Nanobody mutations at an interface with a DNA repair methyltransferase

The target is methylated-DNA--[protein]-cysteine S-methyltransferase from Alphaproteobacteria.

Target sequence: MKKLNGTKFQISVWKEIKKIPRGQTKTYKDIAVALKKPKSSRAVANACGKNPLLIEIPCHRVIRSDGKLGGYSGKGGMKQKRKLLKEEGAL

Starting nanobody sequence, numbered sequentially: QLQLVESGGGLVQPGGSLRLSCEASGSDYDIFTAAWYRQAPGKQRELVAWILALGDADYADSVKGRFTISRDNAKNTVYLQMNSLRPEDTAIYYCAANIREDGVYKRHWGKGTPVTVSS

All structures and binding effects described here are computational predictions, not experimental measurements.

Round 1. Mutating Tyr105 to Asn and Arg107 to Ala, both in the nanobody's CDR3, ranks worse than the starting design, which remains the reference (the best design so far). Tyr105 forms a backbone-to-backbone hydrogen bond with target Thr25 and rests against target Ile63, while Arg107 hydrogen bonds to the backbone of target Gly89 and Leu91. The variant cannot be placed reliably on the target. Its shorter side chains probably give up ring packing and hydrogen bonding, though the two effects cannot be separated.

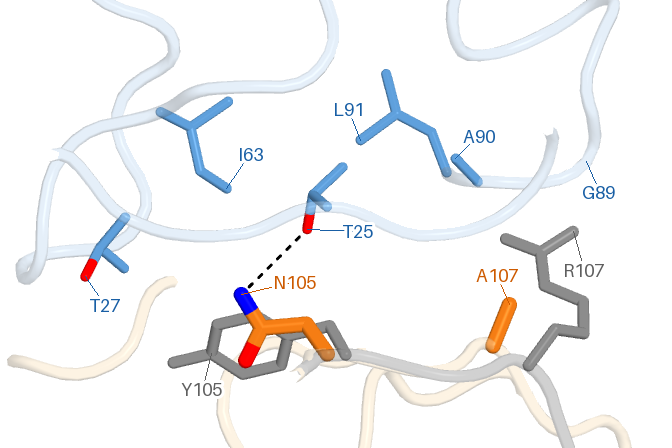
Tyr105 to Asn and Arg107 to Ala near target Thr25, Ile63, Gly89 and Leu91, with old side chains gray, new ones orange and target residues blue. Here and below, any dashes link polar atoms that lie close in one sampled model; some don't hold up in repeat predictions, and the text doesn't count them.

Round 2. Phe32 to Tyr in CDR1, with Val104 to Leu in CDR3, is computed to be unfavorable, and the reference stands. Phe32 nestles among target Ile63, Gly67, Lys68 and Leu69, and Val104 lies against target Lys26. The new contacts are uncertain. A tyrosine hydroxyl may be hard to accommodate beside the nonpolar Ile63 and Leu69, but the larger leucine could also be responsible.

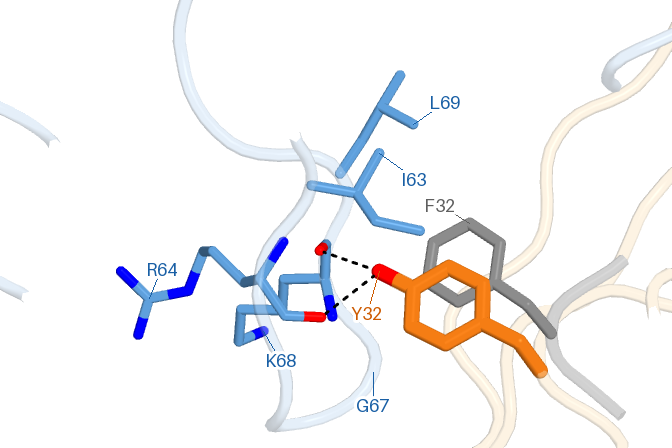
Phe32 to Tyr beside target Ile63, Gly67, Lys68 and Leu69.

Round 3. Leu52 to Thr in CDR2 is predicted to be severely damaging and is dropped. Leu52 makes a hydrophobic contact with target Leu69, and no dependable binding geometry emerges with threonine. Since this is a single mutation, the effect belongs to position 52. A shorter, more polar side chain is presumably a poor partner for the target's leucine.

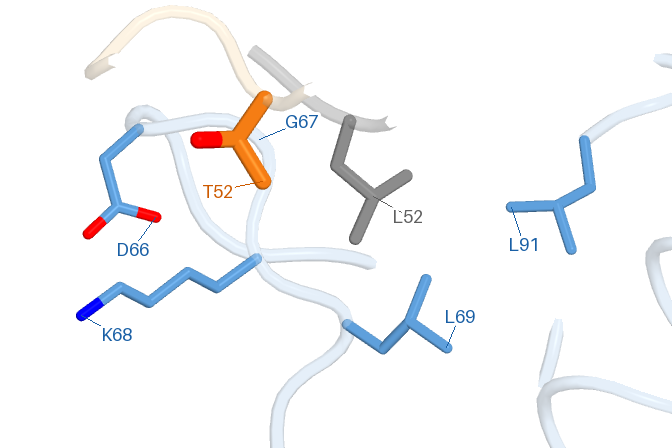
Leu52 to Thr with target Leu69, Leu91 and nearby loop residues.

Round 4. Trp50 to Val and Leu52 to Val, both in CDR2, are together predicted to be tolerated, ranking about level with the reference without replacing it. Trp50 touches target Arg82 and Leu91, whereas Val50 keeps only Leu91. Residue 52 switches from target Leu69 to Leu91. Elsewhere, nanobody Phe32 gains contact with target Leu91, and nanobody Leu54 loses target Gly67. Valine is about the size of threonine, so the contrast with round 3 suggests that polarity matters more than length at position 52, although the mutation at 50 clouds the comparison.

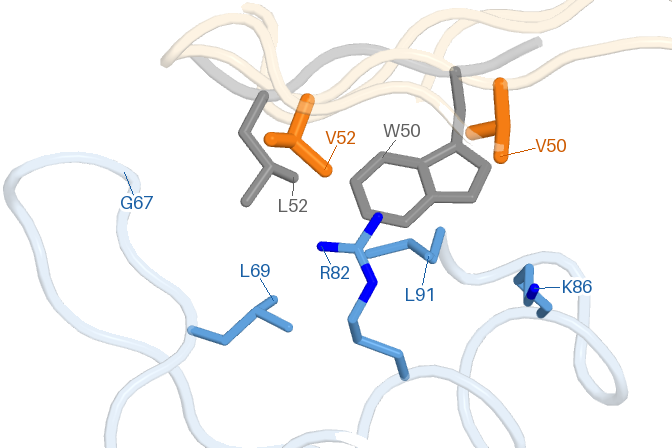
Trp50 to Val and Leu52 to Val near target Leu69, Arg82 and Leu91.

Round 5. With Asn98 to Val in CDR3, the design ranks far worse, so asparagine stays. Asn98 sits against target Ala90, while the valine variant has no trustworthy placement. That contact alone does not explain so large an effect. Possibly the site needs a polar amide, or valine's branching close to the backbone disturbs the loop.

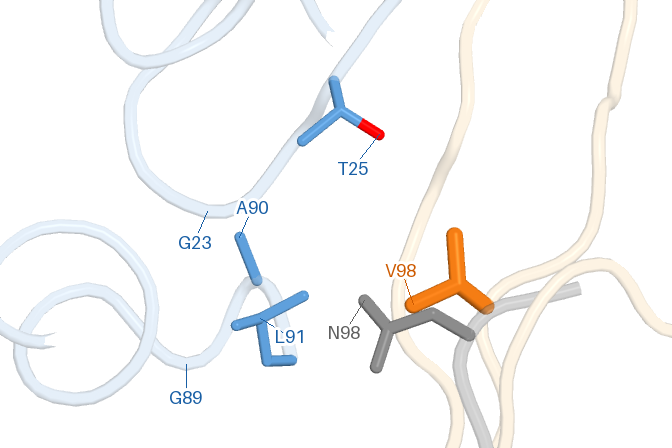
Asn98 to Val beside target Gly89, Ala90 and Leu91.

Round 6. The pairing of Phe32 to Glu in CDR1 and Asp56 to Glu in CDR2 is computed to be strongly unfavorable and is set aside. In the reference, Phe32 covers the patch around target Ile63 and Leu69, while Asp56 only grazes target Arg82. Neither glutamate can be located with confidence. Swapping an aromatic ring for a charge is the more drastic chemistry, but this pair alone cannot assign the blame.

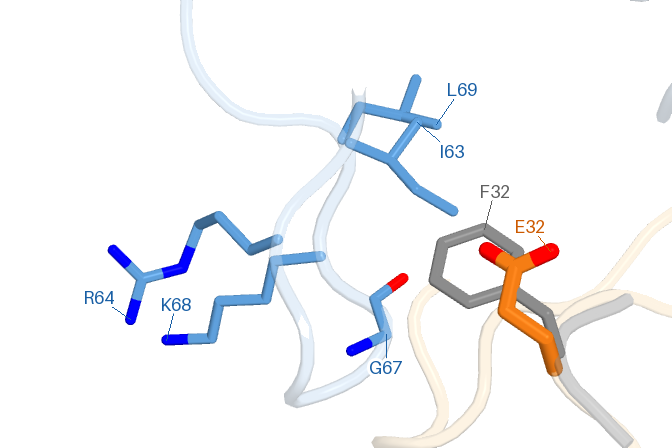
Phe32 to Glu near target Ile63, Arg64, Lys68 and Leu69.

Round 7. Phe32 to Glu on its own ranks far worse, leaving the reference unchanged. The ring that contacts target Ile63 and the stretch from Gly67 to Leu69 is gone, and the modelled complex is again unreliable. The likely cost is lost hydrophobic packing, plus the removal of water from a carboxylate. This mutation suffices to account for round 6, which therefore says little about position 56.

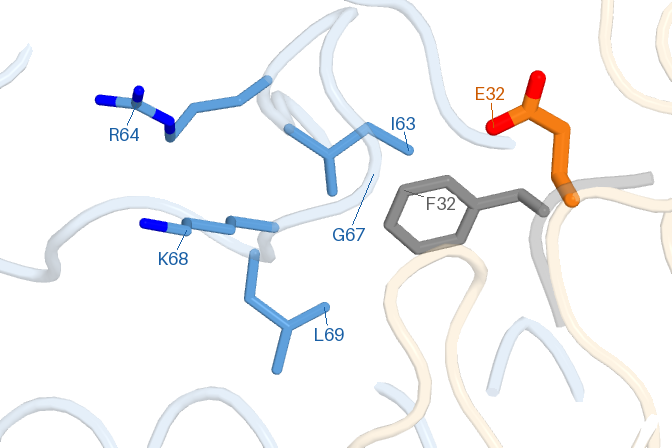
Phe32 to Glu, overlaid on the reference pose, with target Ile63, Gly67, Lys68 and Leu69.

Round 8. Ala53 to Thr in CDR2 and Gly103 to Ser in CDR3 are jointly predicted to be advantageous, and both enter the new reference. Gly103 only brushes target Lys26 and Asp30, but Ser103 hydrogen bonds to Lys26 through both its backbone and its side chain. Residue 53 stays in marginal contact with target Gly67, and nanobody Leu54 loses its contacts with target Asp66 and Gly67. The serine's bonds are the most plausible source of the gain, although neither mutation is tested alone.

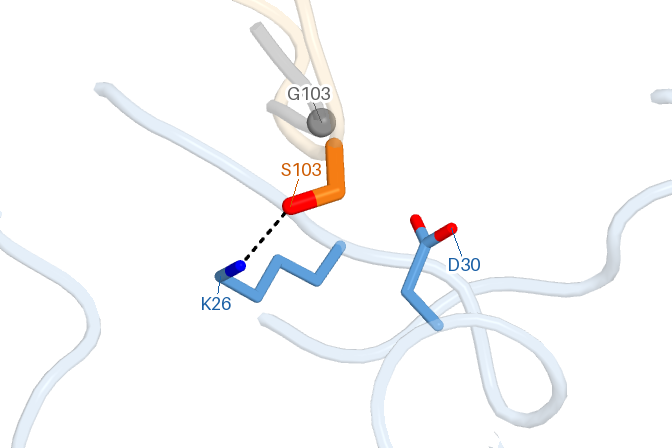
Gly103 to Ser with target Lys26 and Asp30.

Round 9. Changing Val104 to Gln and Tyr105 to Thr in CDR3 is computed to be highly unfavorable, and neither is kept. In the current reference, Val104 leans on target Gln24 and Lys26, and Tyr105 engages target Thr25 and Ile63. The variant's arrangement is unresolved. A backbone hydrogen bond does not itself require tyrosine, so lost ring packing may be the thread linking this result to round 1. Both rounds, however, include a second mutation.

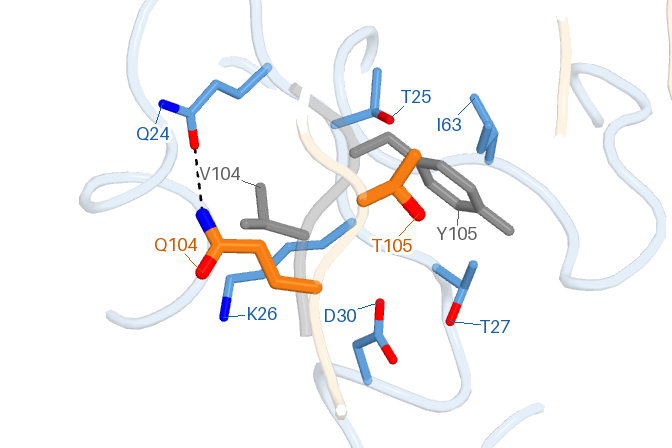
Val104 to Gln and Tyr105 to Thr alongside target Gln24, Thr25, Lys26 and Ile63.

Round 10. Leu52 to Gln in CDR2, combined with Arg107 to Ser in CDR3, ranks far worse and is discarded. Leu52 contacts target Leu69, and Arg107 lies along target Gly89 and hydrogen bonds to its backbone. No convincing complex is obtained for the variant. Glutamine puts a polar group where threonine already fares badly, and serine is probably too short to replace the arginine, so either or both could matter.

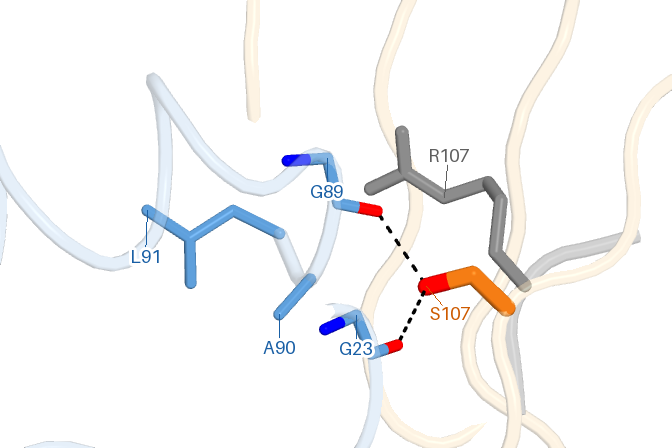
Arg107 to Ser near target Gly89, Ala90 and Leu91.

Round 11. Thr33 to Met in CDR1 plus Val104 to Leu in CDR3 is predicted to be damaging, so the reference holds. Both positions keep their target partners: Leu91 for residue 33, and Gln24 and Lys26 for residue 104. The losses appear elsewhere, as nanobody Asn98 leaves target Ala90 and nanobody Ser103 loses its hydrogen bonds to target Lys26. Larger side chains may preserve their own contacts while pushing other residues out of position.

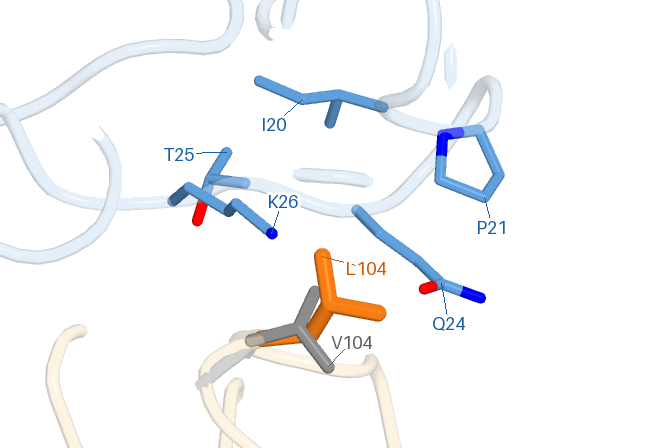
Val104 to Leu beside target Gln24, Thr25 and Lys26.

Round 12. Asp56 to Glu in CDR2, this time alone, is computed to be favorable and gives the new reference. Asp56 has no persistent target contact, whereas Glu56 forms a salt bridge with target Arg82, which lies in a helix. The charge is the same, so the extra methylene probably supplies the necessary reach. The gain comes even though nanobody Ser103 loses its side-chain hydrogen bond to target Lys26 in this model. In round 6, the benefit is evidently masked by the glutamate at position 32.

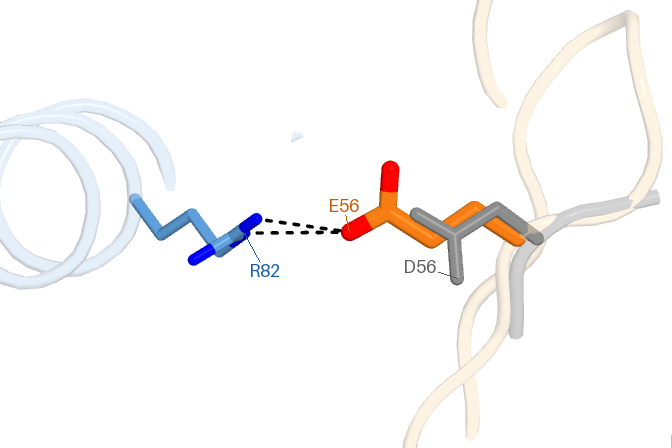
Asp56 to Glu with target Arg82.

Round 13. With Thr33 to Ala in CDR1 and Trp50 to Leu in CDR2, the design ranks better and becomes the reference. Ala33 retains the contact with target Leu91. Leu50 exchanges tryptophan's partners, target Arg82 and Leu91, for target Lys86, which nanobody framework residue Leu47 no longer touches. Among the other nanobody residues, Phe32 reaches target Leu91, Leu54 regains target Gly67, and Asp58 gains a salt bridge with target Arg82. Reduced bulk may let the surfaces settle together, though each mutation's share is unknown.

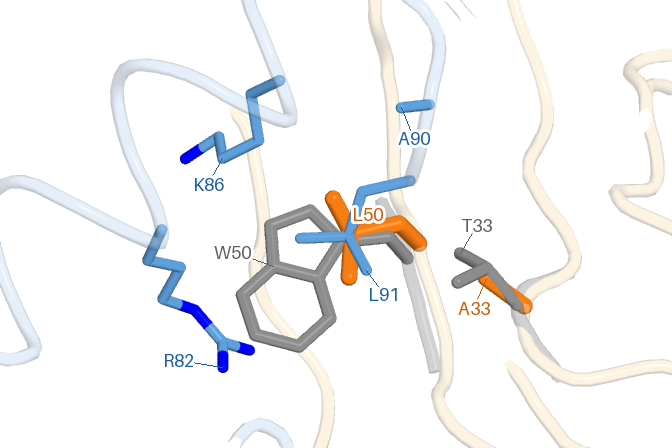
Thr33 to Ala and Trp50 to Leu near target Arg82, Lys86 and Leu91.

Round 14. Ala33 to Ile in CDR1, together with Asn98 to Phe in CDR3, is predicted to be very damaging and is not carried forward. Ala33 touches target Leu91. Asn98 now hydrogen bonds to the backbone of target Gly89 and Ala90 and fits against Ala90 and Leu91. The variant's contacts cannot be read reliably, but phenylalanine cannot form those bonds, and both replacements may crowd the end of the target chain. This reading agrees with rounds 5 and 11.

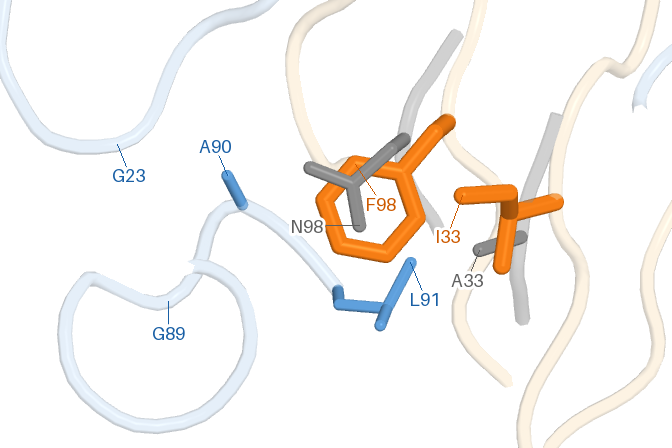
Ala33 to Ile and Asn98 to Phe beside target Gly89, Ala90 and Leu91.

Round 15. Combining Phe32 to Glu in CDR1 with Leu52 to Val in CDR2 ranks far worse, and the reference is retained. Phe32 by now spans target Ile63, Gly67, Lys68, Leu69 and Leu91, with Leu52 also meeting Leu69. How the variant would sit is unclear. Glutamate is the likelier cause, since it ranks far worse alone, whereas Val52 is tolerated in the setting of round 4.

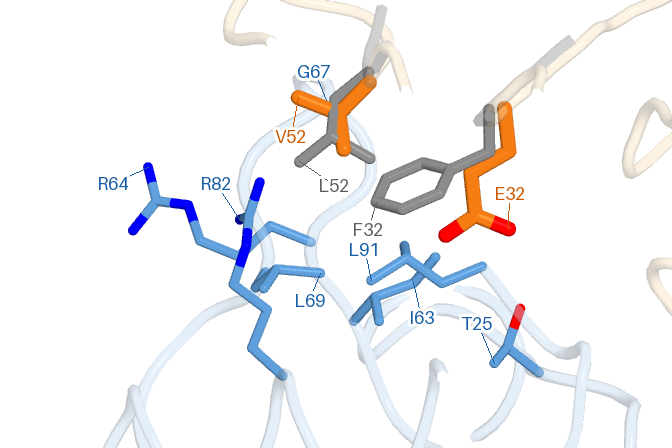
Phe32 to Glu and Leu52 to Val, overlaid on the reference pose, with target Ile63, Leu69 and Leu91.

Round 16. Asp58 to Gly in CDR2 and Ser103 to Ile in CDR3 are computed to be strongly unfavorable as a pair, and neither is adopted. In the reference, Asp58 forms salt bridges with target Arg82 and Lys86, and Ser103 again shows both backbone and side-chain hydrogen bonds to target Lys26. The variant yields no well-defined complex. Glycine removes the charge and isoleucine replaces the hydroxyl with nonpolar bulk, so polar contacts probably suffer at both sites.

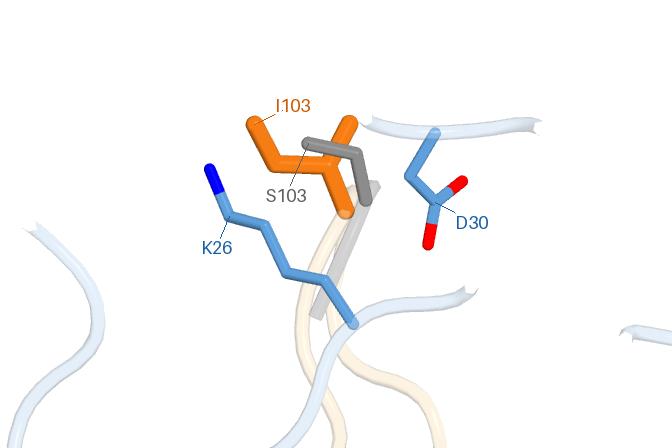
Ser103 to Ile with target Lys26 and Asp30.

The best design overall is the reference from round 13, which ranks far better than the start in predicted binding. It carries Thr33 to Ala, Trp50 to Leu, Ala53 to Thr, Asp56 to Glu and Gly103 to Ser.

Final nanobody sequence: QLQLVESGGGLVQPGGSLRLSCEASGSDYDIFAAAWYRQAPGKQRELVALILTLGEADYADSVKGRFTISRDNAKNTVYLQMNSLRPEDTAIYYCAANIREDSVYKRHWGKGTPVTVSS

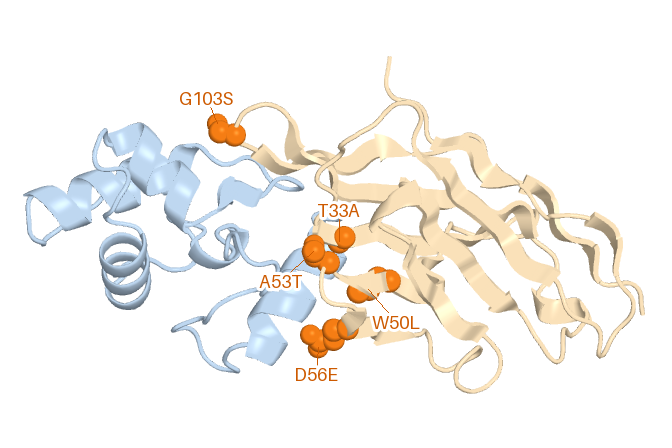
The whole final complex, with the target pale blue, the nanobody pale orange and the side chains that differ from the start as orange spheres.

Against this target, the predictions favor a hydrophobic patch supported by specific polar contacts. Nanobody Phe32 covers target Ile63, Leu69 and Leu91, helped by a nonpolar residue at 52 and by Leu54 against target Gly67 and Lys68. Modest bulk appears to suit the neighboring positions, with Ala33 and Leu50 favored as a pair.

Facing the target's helical Arg82 and Lys86, the models prefer acidic side chains that can reach them. Glu56 has the clearest support because it is tested alone, while the case for Asp58 rests on its salt bridges and a paired mutation.

In CDR3, the favored design uses Asn98 and Arg107 to hydrogen bond to the backbone at the end of the target chain, and a small polar Ser103 to meet target Lys26. Val104 and Tyr105 lie along target Gln24 to Lys26, with the tyrosine also contacting target Ile63. Nanobody Arg100 forms a salt bridge with target Asp30, though its contribution is untested.

The predictions argue most directly against a negative charge at nanobody position 32, a polar side chain at 52 and a hydrophobic replacement for Asn98. With less certainty, because the mutations come in pairs, they also disfavor enlarging residues 33 and 104, placing a bulky residue at 103, and trimming Asp58, Tyr105 or Arg107.